Side-chain replacements in a nanobody directed at a Proteinivorax L7Ae-family protein

A lysine on one of the target's helices stands out at this site, lying against both CDR1 and CDR2 of the starting nanobody. The target is a ribosomal L7Ae/L30e/S12e/Gadd45 family protein from Proteinivorax, or possibly one domain of it. Every structure and binding outcome described here comes from computation rather than experiment.

Target sequence: MISLLGFARKAGKLSLGSTAVEKSIKAKKAKLIIITEDASNNTKDNFYKKANSMHIPIIEKFNQKQLGNALGKSNTTVVSIVDKGFAKAILKKWEGGKYSVE

Starting nanobody (VHH) sequence: QVQLQESGGGLVQAGGSLRLSCAASGSIYSIGIMDWDRQAPGKQRELVATIDSNGSADYADSVKGRFTISRDNAKNTVYLQMNSLKPEDTAVYYCNAIITERRRDVGIYWGQGTQVTVSS

Modelled complex:
Amino acid sequence: MISLLGFARKAGKLSLGSTAVEKSIKAKKAKLIIITEDASNNTKDNFYKKANSMHIPIIEKFNQKQLGNALGKSNTTVVSIVDKGFAKAILKKWEGGKYSVE
Amino acid sequence: QVQLQESGGGLVQAGGSLRLSCAASGSIYSIGIMDWDRQAPGKQRELVATIDSNGSADYADSVKGRFTISRDNAKNTVYLQMNSLKPEDTAVYYCNAIITERRRDVGIYWGQGTQVTVSS
């Protein structure tokens, strides 16, 4: 999953950090939001509220160090994927997705 | 208990049209991206069309100009209008969606598929 984030950044399909992610939500560009497990509760509550109001899936994964190392920007707690293809590919890697078994 | 149910498939003559529907039901908090994929016998599943929660759509090159994806967010339903159908469009068509349950449970869900057969 982390390597797909690196590819998405190289393709110009990520917004990194709270301000950029909020802008991507308002511009209707964000397709998936990833927030780190070690983000503050206030940061998590803020982004869950914004993502849910705009029907954007949001997941918790990684810590700030993992994201910062992978993306070349230290202390990154939140990113958005602004491309449908990358968003789907990343979610498929995240827990294998959830499938209807019925 | 999220379920996706496709409908609208069937047998149609080349040049004809079909409209597929896929309704999501169950414990749905919100739906993000919804897709139509297809799989012909002996071939890999391929993306046909995709639409986000804002209505922005993209298509496979093989169907551009002939197929239209749309969604009704109030009904949790995605549609595929298929015009100018060709025998090469024969496949099982599957809908899938990124769905959030209980505000935090995100997953990708698939329907069981609907058969589309285009005769020459």

Numbering runs sequentially along each chain and follows no antibody scheme. That lysine is target Lys84, and target Lys28, Lys31 and Lys88 also face the binder. CDR3 covers a more hydrophobic patch formed by target Pro57, Ile59 and Leu91. Each mutant is built on the best design so far and compared with it. Target residues are labelled as such, and all others belong to the binder.

The first mutant is p.Ser53Asp, at a CDR2 serine that only grazes target Met54 and His55. It scores below the starting design. Asp53 brushes the same residues and target Lys31 without forming a salt bridge, while Asp52 and Asn54 lose their packing against target Lys31 and Lys28, respectively. A charge here may unsettle the loop without finding a partner.

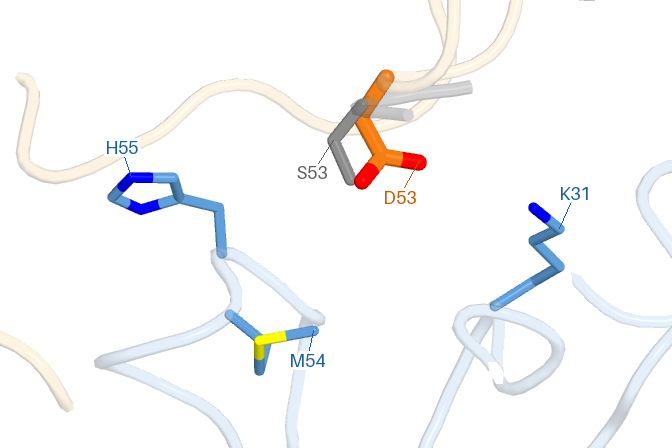
Close-up of p.Ser53Asp near target Lys31, Met54 and His55, with the old side chain gray, the new one orange and target residues blue. Only one of the repeated predictions is pictured each time, with dashes for its possible hydrogen bonds; the text goes by what most predictions agree on, which may be fewer bonds.

In p.Asp58Phe, an aromatic ring replaces a CDR2 aspartate that forms a salt bridge with target Lys84. The replacement is predicted to be strongly deleterious. No reliable binding arrangement emerges, so new contacts cannot be assigned. Phenylalanine cannot balance the lysine's charge, although its bulk could also contribute.

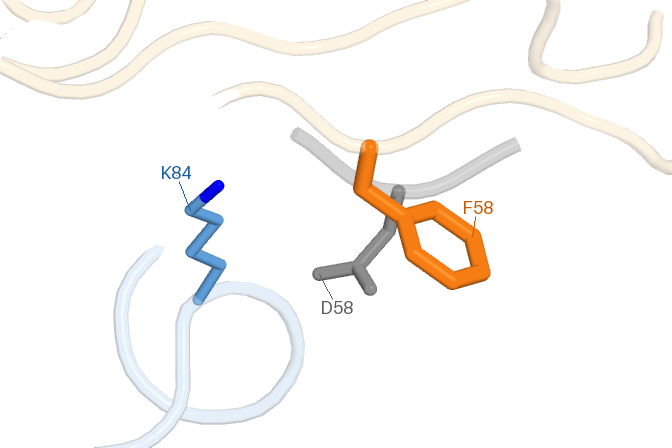
Close-up of p.Asp58Phe with target Lys84.

The p.Asp52Ser mutant alters another CDR2 aspartate, which rests against target Lys31 and Lys84 and pairs with the charge of the former. It is a much poorer predicted binder, and its placement on the target is uncertain. Serine is small and polar, so the missing carboxylate is a likelier explanation than crowding.

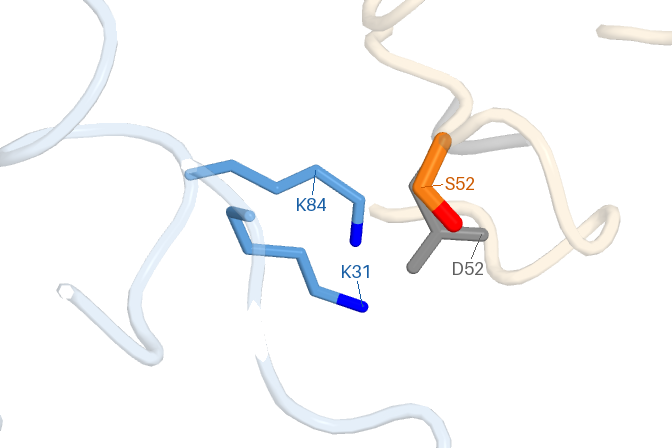
Close-up of p.Asp52Ser with target Lys31 and Lys84.

The combination p.Ser30Gly + p.Asn54Asp changes a CDR1 serine lying against target His55 and a CDR2 asparagine that contacts target Lys28 and hydrogen bonds to its backbone. This mutant scores far below the starting design and yields no dependable complex. Glycine may loosen CDR1, and aspartate lacks the amide's hydrogen bond donor, but the effects cannot be separated.

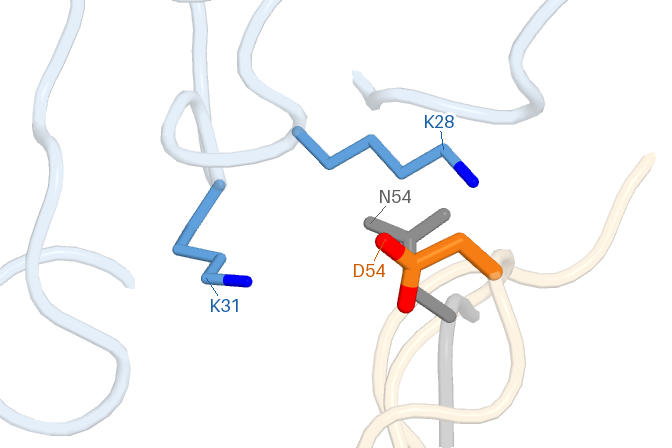
Close-up of p.Asn54Asp with target Lys28 and Lys31.

Both replacements in p.Ser53Gly + p.Ser56Asp fall in CDR2, where Ser53 skims target Met54 and His55 and the backbone of Ser56 hydrogen bonds to target Lys84. The pair is predicted to be beneficial and is carried forward. Asp56 keeps that hydrogen bond and adds salt bridges to target Lys31 and Lys84, while Gly53 has little contact. Asn54 loses its bond to the target Lys28 backbone. The new charge pairing is a plausible source of the gain, though glycine may also help the loop turn.

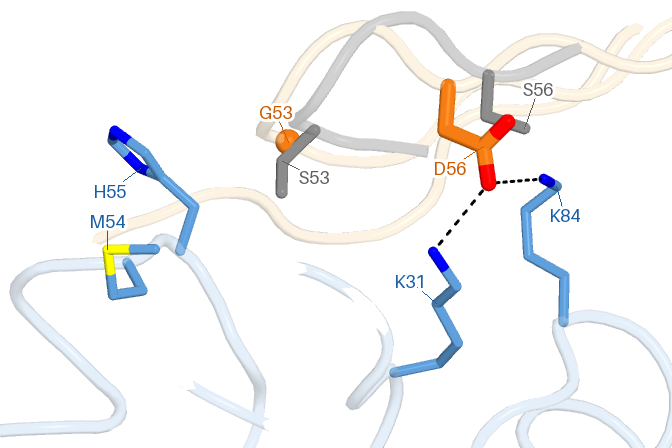
Close-up of p.Ser53Gly + p.Ser56Asp with target Lys31, Met54, His55 and Lys84.

In CDR1, p.Ile33Arg replaces a side chain that lies against target Lys84 and Lys88. The prediction is that this is severely damaging. Arg33 makes only glancing contacts, and the salt bridge from Asp56 to target Lys84 disappears. Isoleucine probably suits the hydrocarbon stems of these lysines, whereas arginine brings positive charge into an already positive region.

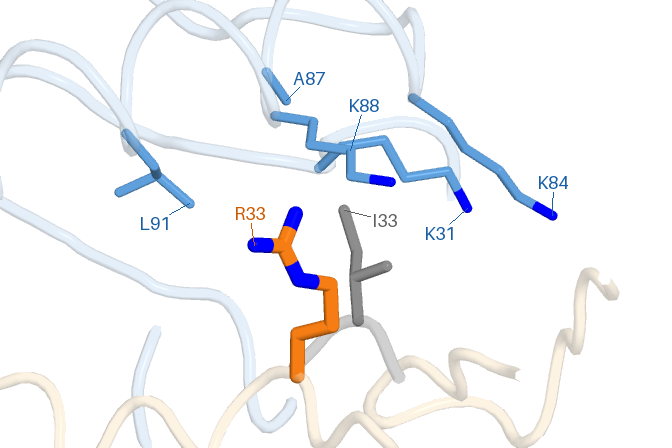
Close-up of p.Ile33Arg with target Lys31, Lys84, Lys88 and Leu91.

The CDR3 mutant p.Arg104Gln + p.Val106Ala changes an arginine that contacts target Tyr48 and pairs with target Asp45 and Glu60, and a valine seated on target Pro57, Ile59 and Leu91. It scores well below the best design so far. Gln104 has no lasting contact, Ala106 scarcely reaches the hydrophobic patch, and the backbone hydrogen bond between Ile108 and target Lys98 is lost. Either replacement could weaken the hold of CDR3.

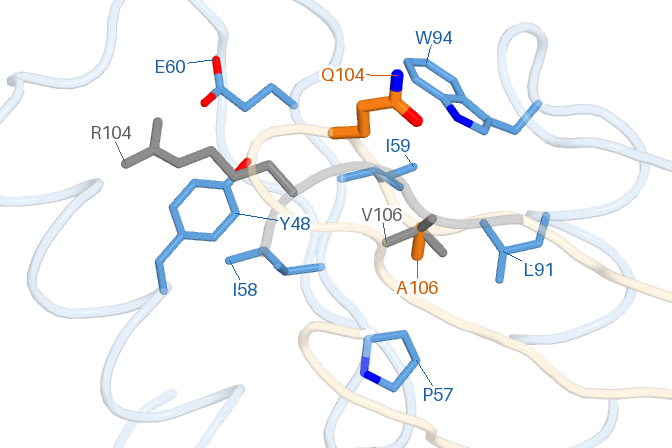
Close-up of p.Arg104Gln + p.Val106Ala with target Tyr48, Pro57, Ile59, Glu60 and Leu91.

With p.Asp35His, the residue replaced is the CDR1 aspartate that lies against target Lys88 and forms a salt bridge with it. A far poorer predicted binder results. His35 still touches the lysine, but the salt bridge is gone, the nanobody shifts, and Ile33 loses its packing on target Lys84 and Lys88. The charge pair therefore appears to help position the binder.

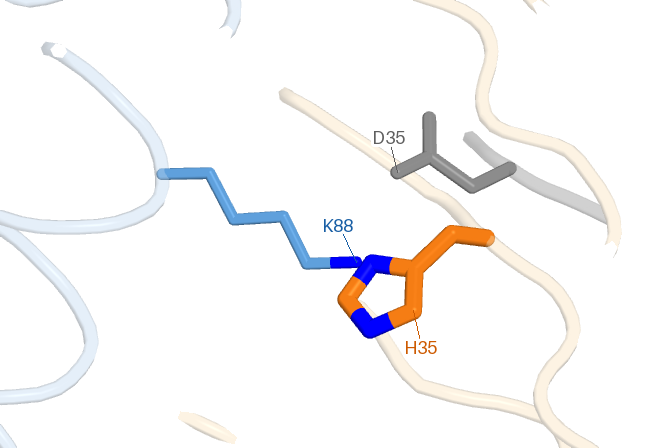
Close-up of p.Asp35His with target Lys88.

The p.Ile98Val replacement removes one carbon from a CDR3 residue in contact with target Pro57 and Leu91. It scores above the best design so far and is retained. Val98 keeps these contacts and also meets target Lys88, and Ile108 now reaches target Glu95, although its backbone bond to target Lys98 is lost. The smaller side chain may let the loop settle more comfortably against the helix.

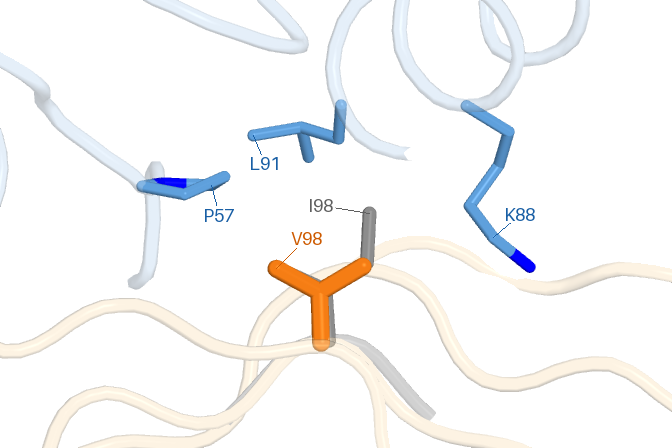
Close-up of p.Ile98Val with target Pro57, Lys88 and Leu91.

In p.Asp35Lys + p.Asn96Ile, both original residues engage target Lys88, Asp35 through a salt bridge and Asn96 of CDR3 through a hydrogen bond. Together the replacements are predicted to be highly deleterious, and the complex cannot be modelled with confidence. Target Lys88 would probably face a like charge and a nonpolar group in place of its polar partners. This agrees with the histidine result at position 35, but leaves the contribution of position 96 unresolved.

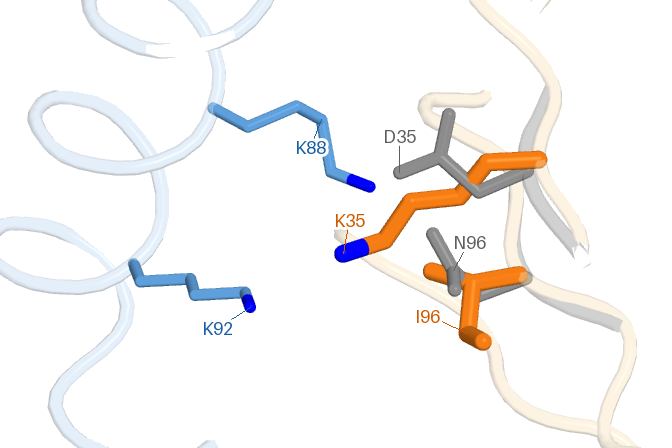
Close-up of p.Asp35Lys + p.Asn96Ile, laid onto the earlier design's pose, with target Lys88 and Lys92.

The p.Met34Ala mutant shortens a CDR1 residue that has no persistent target contact. It is predicted to be neutral and is not adopted. Ala34 likewise stays clear of the target, which probably explains why small contact changes elsewhere make little difference.

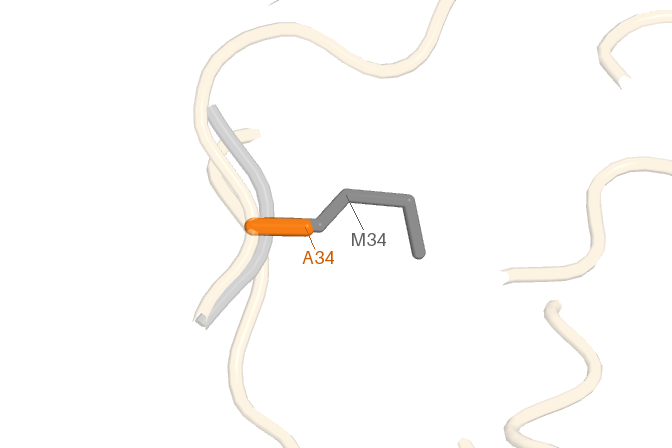
Close-up of p.Met34Ala, with no target residue near enough to be drawn.

The pair p.Tyr29Lys + p.Ile108Tyr alters a CDR1 tyrosine resting on target Asn52 and a CDR3 isoleucine nestled against target Lys88, Leu91, Lys92 and Glu95. This mutant is a poorer predicted binder. Lys29 still contacts target Asn52. Tyr108 regains the backbone bond to target Lys98, but of the former packing partners it keeps only target Lys92. Reduced packing is a reasonable explanation, although the added positive charge may also count.

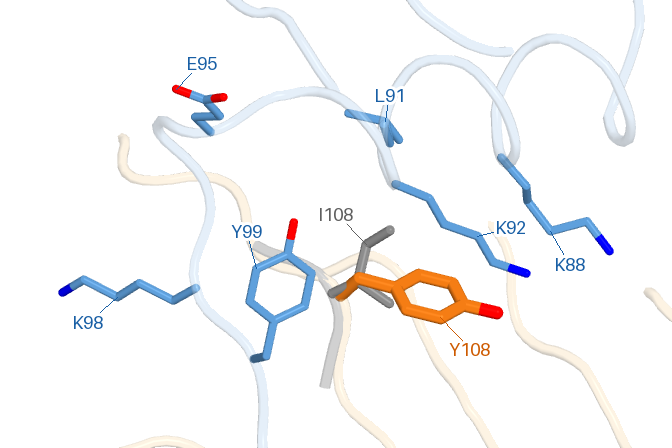
Close-up of p.Ile108Tyr with target Lys88, Leu91, Lys92, Glu95 and Lys98.

In p.Val98Trp + p.Arg104Met, the valine replaced sits on target Pro57, Lys88 and Leu91, and the arginine contacts target Tyr48 and pairs with target Glu60. The mutant scores below the best design so far. Trp98 lies instead against target Leu91, Lys92 and Glu95, while Ile108 loses hold of the first two and Asn96 loses its bond to target Lys88. Met104 retains only the tyrosine contact. The large ring seems to crowd its neighbours, but the lost salt bridge may share responsibility.

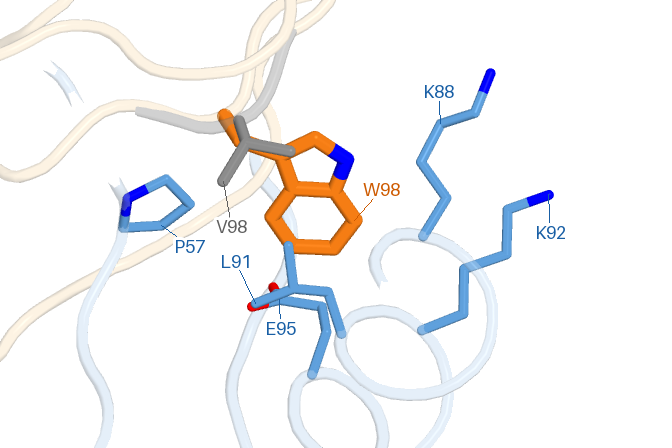
Close-up of p.Val98Trp with target Pro57, Lys88, Leu91, Lys92 and Glu95.

The p.Tyr29Leu + p.Glu101Thr mutant changes the tyrosine against target Asn52 and a CDR3 glutamate with no stable target contact. The combination is predicted to be advantageous and becomes the best design so far. Leu29 keeps the contact with target Asn52, Thr101 remains away from the target, and Arg104 loses its salt bridge to target Glu60. These contacts do not explain the gain, and neither replacement can be credited alone.

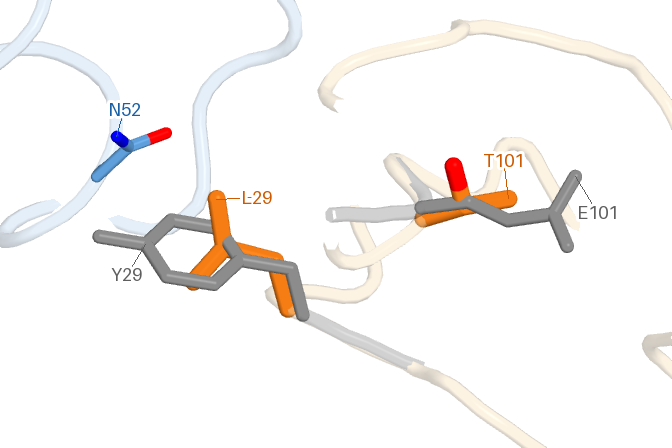
Close-up of p.Tyr29Leu + p.Glu101Thr with target Asn52.

In CDR2, p.Gly55Leu adds a side chain where glycine makes no regular contact with the target. It is predicted to be tolerated, with no clear gain, and glycine is kept. Leu55 also fails to engage the target. Elsewhere, Arg103 pairs with target Asp45 while Arg104 approaches the like charge of target Lys44, changes that may offset each other.

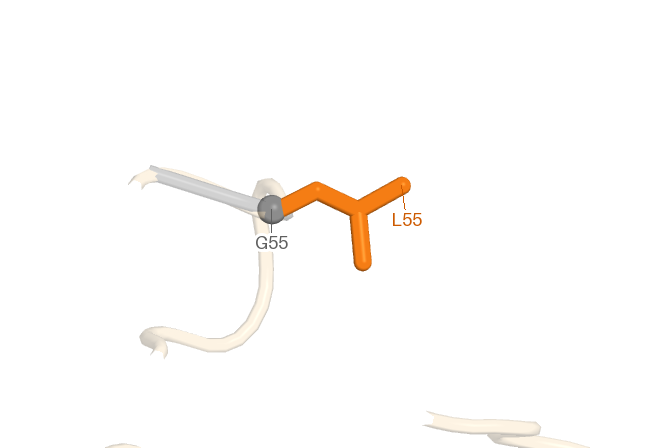
Close-up of p.Gly55Leu, with no target residue within drawing range.

The mutant p.Asn54Gln + p.Ile108Lys replaces an asparagine that touches target Lys28 and now hydrogen bonds to the target Met54 backbone, and the isoleucine lying along target Lys88, Leu91, Lys92 and Glu95. It scores far below the best design so far. Gln54 preserves the asparagine's contacts, whereas Lys108 loses the helix packing and makes only a backbone bond to target Lys98. Asn96 and Val98 also let go of target Lys88. This points to position 108, without isolating it, as a poor place for positive charge.

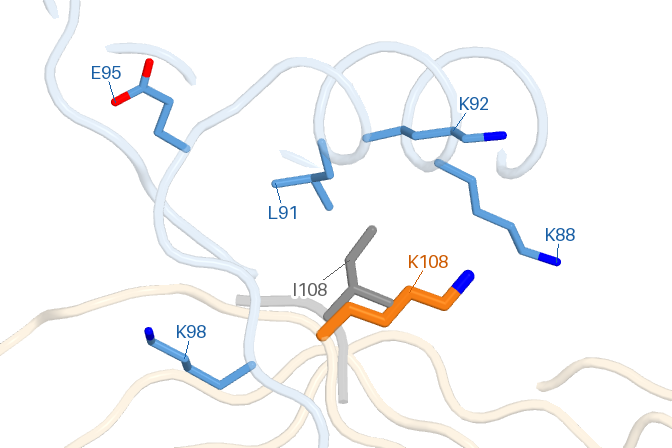
Close-up of p.Ile108Lys with target Lys88, Leu91, Lys92, Glu95 and Lys98.

The p.Ile33Gln + p.Asn54Glu pair changes the isoleucine against target Lys84 and Lys88 and the same CDR2 asparagine beside target Lys28 and Met54. It is predicted to be deleterious. Gln33 contacts only target Lys84, and Glu54 touches target Lys28 and Met54 without the hydrogen bond or any salt bridge. Lost hydrophobic contact at position 33 would fit the arginine result, though the glutamate may contribute too.

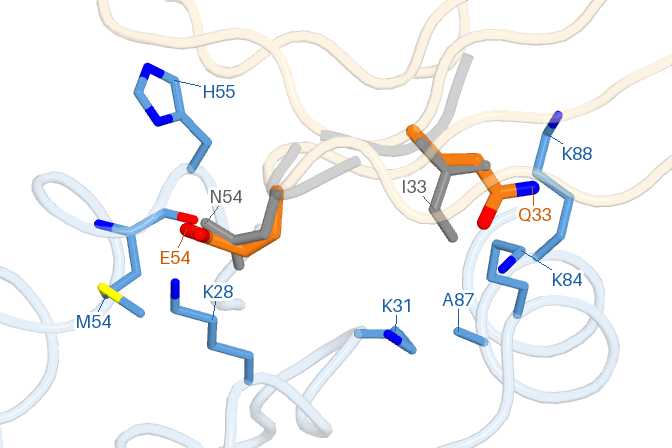
Close-up of p.Ile33Gln + p.Asn54Glu with target Lys28, Met54, Lys84 and Lys88.

In p.Thr50Ile + p.Gly107Asp, the original CDR2 threonine lies against target Lys84, and the CDR3 glycine just brushes target Glu95. The result is a poorer predicted binder. Ile50 maintains the lysine contact and Asp107 gains a salt bridge to target Lys98, so these contacts do not account for the decline. Lost glycine flexibility and the nearby target Glu95 are possible causes, as is the loss of the threonine hydroxyl.

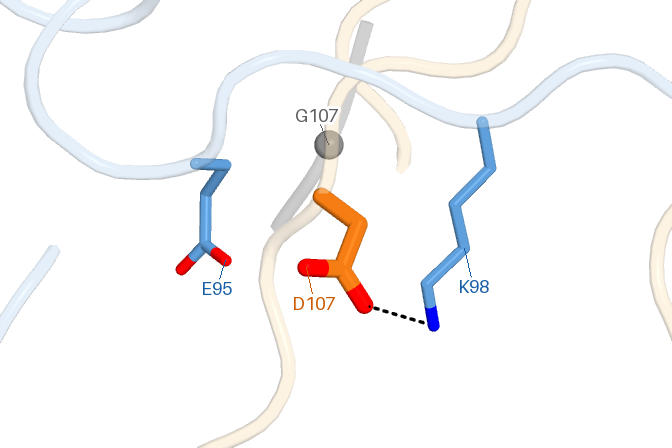
Close-up of p.Thr50Ile + p.Gly107Asp with target Glu95 and Lys98.

The best design overall carries p.Tyr29Leu + p.Ser53Gly + p.Ser56Asp + p.Ile98Val + p.Glu101Thr. It is a far better predicted binder than the starting nanobody, and its interface is modelled with confidence.

Final nanobody sequence: QVQLQESGGGLVQAGGSLRLSCAASGSILSIGIMDWDRQAPGKQRELVATIDGNGDADYADSVKGRFTISRDNAKNTVYLQMNSLKPEDTAVYYCNAVITTRRRDVGIYWGQGTQVTVSS

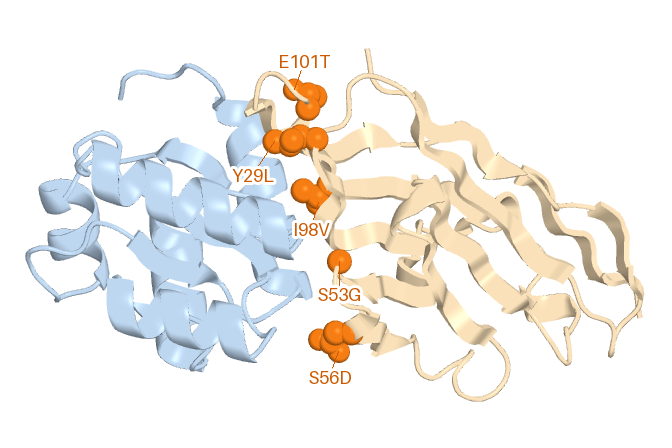
The whole final complex, with the target pale blue, the binder pale orange and the side chains that differ from the start as orange spheres.

The predictions favor a binder that meets the target's lysines with well-placed carboxylates: Asp35 for target Lys88, Asp52 for target Lys31, Asp58 for target Lys84, and Asp56 between target Lys31 and Lys84. Support is most direct for positions 35, 52 and 58, each of which is tested alone. Asn96 and Asn54 supply hydrogen bonds alongside them. Negative charge is not favored everywhere, since mutants with an acid at position 53, 54 or 107 all score lower.

The predictions also favor compact aliphatic side chains, with Ile33 on the stems of target Lys84 and Lys88, and Val98, Val106 and Ile108 over target Pro57, Ile59, Leu91 and the adjoining helix surface. They argue against removing the key aspartates, placing positive charge at position 33, 35 or 108, putting large rings at position 98 or 108, and shortening positions 104 and 106 together, although several of these cautions rest on combined replacements.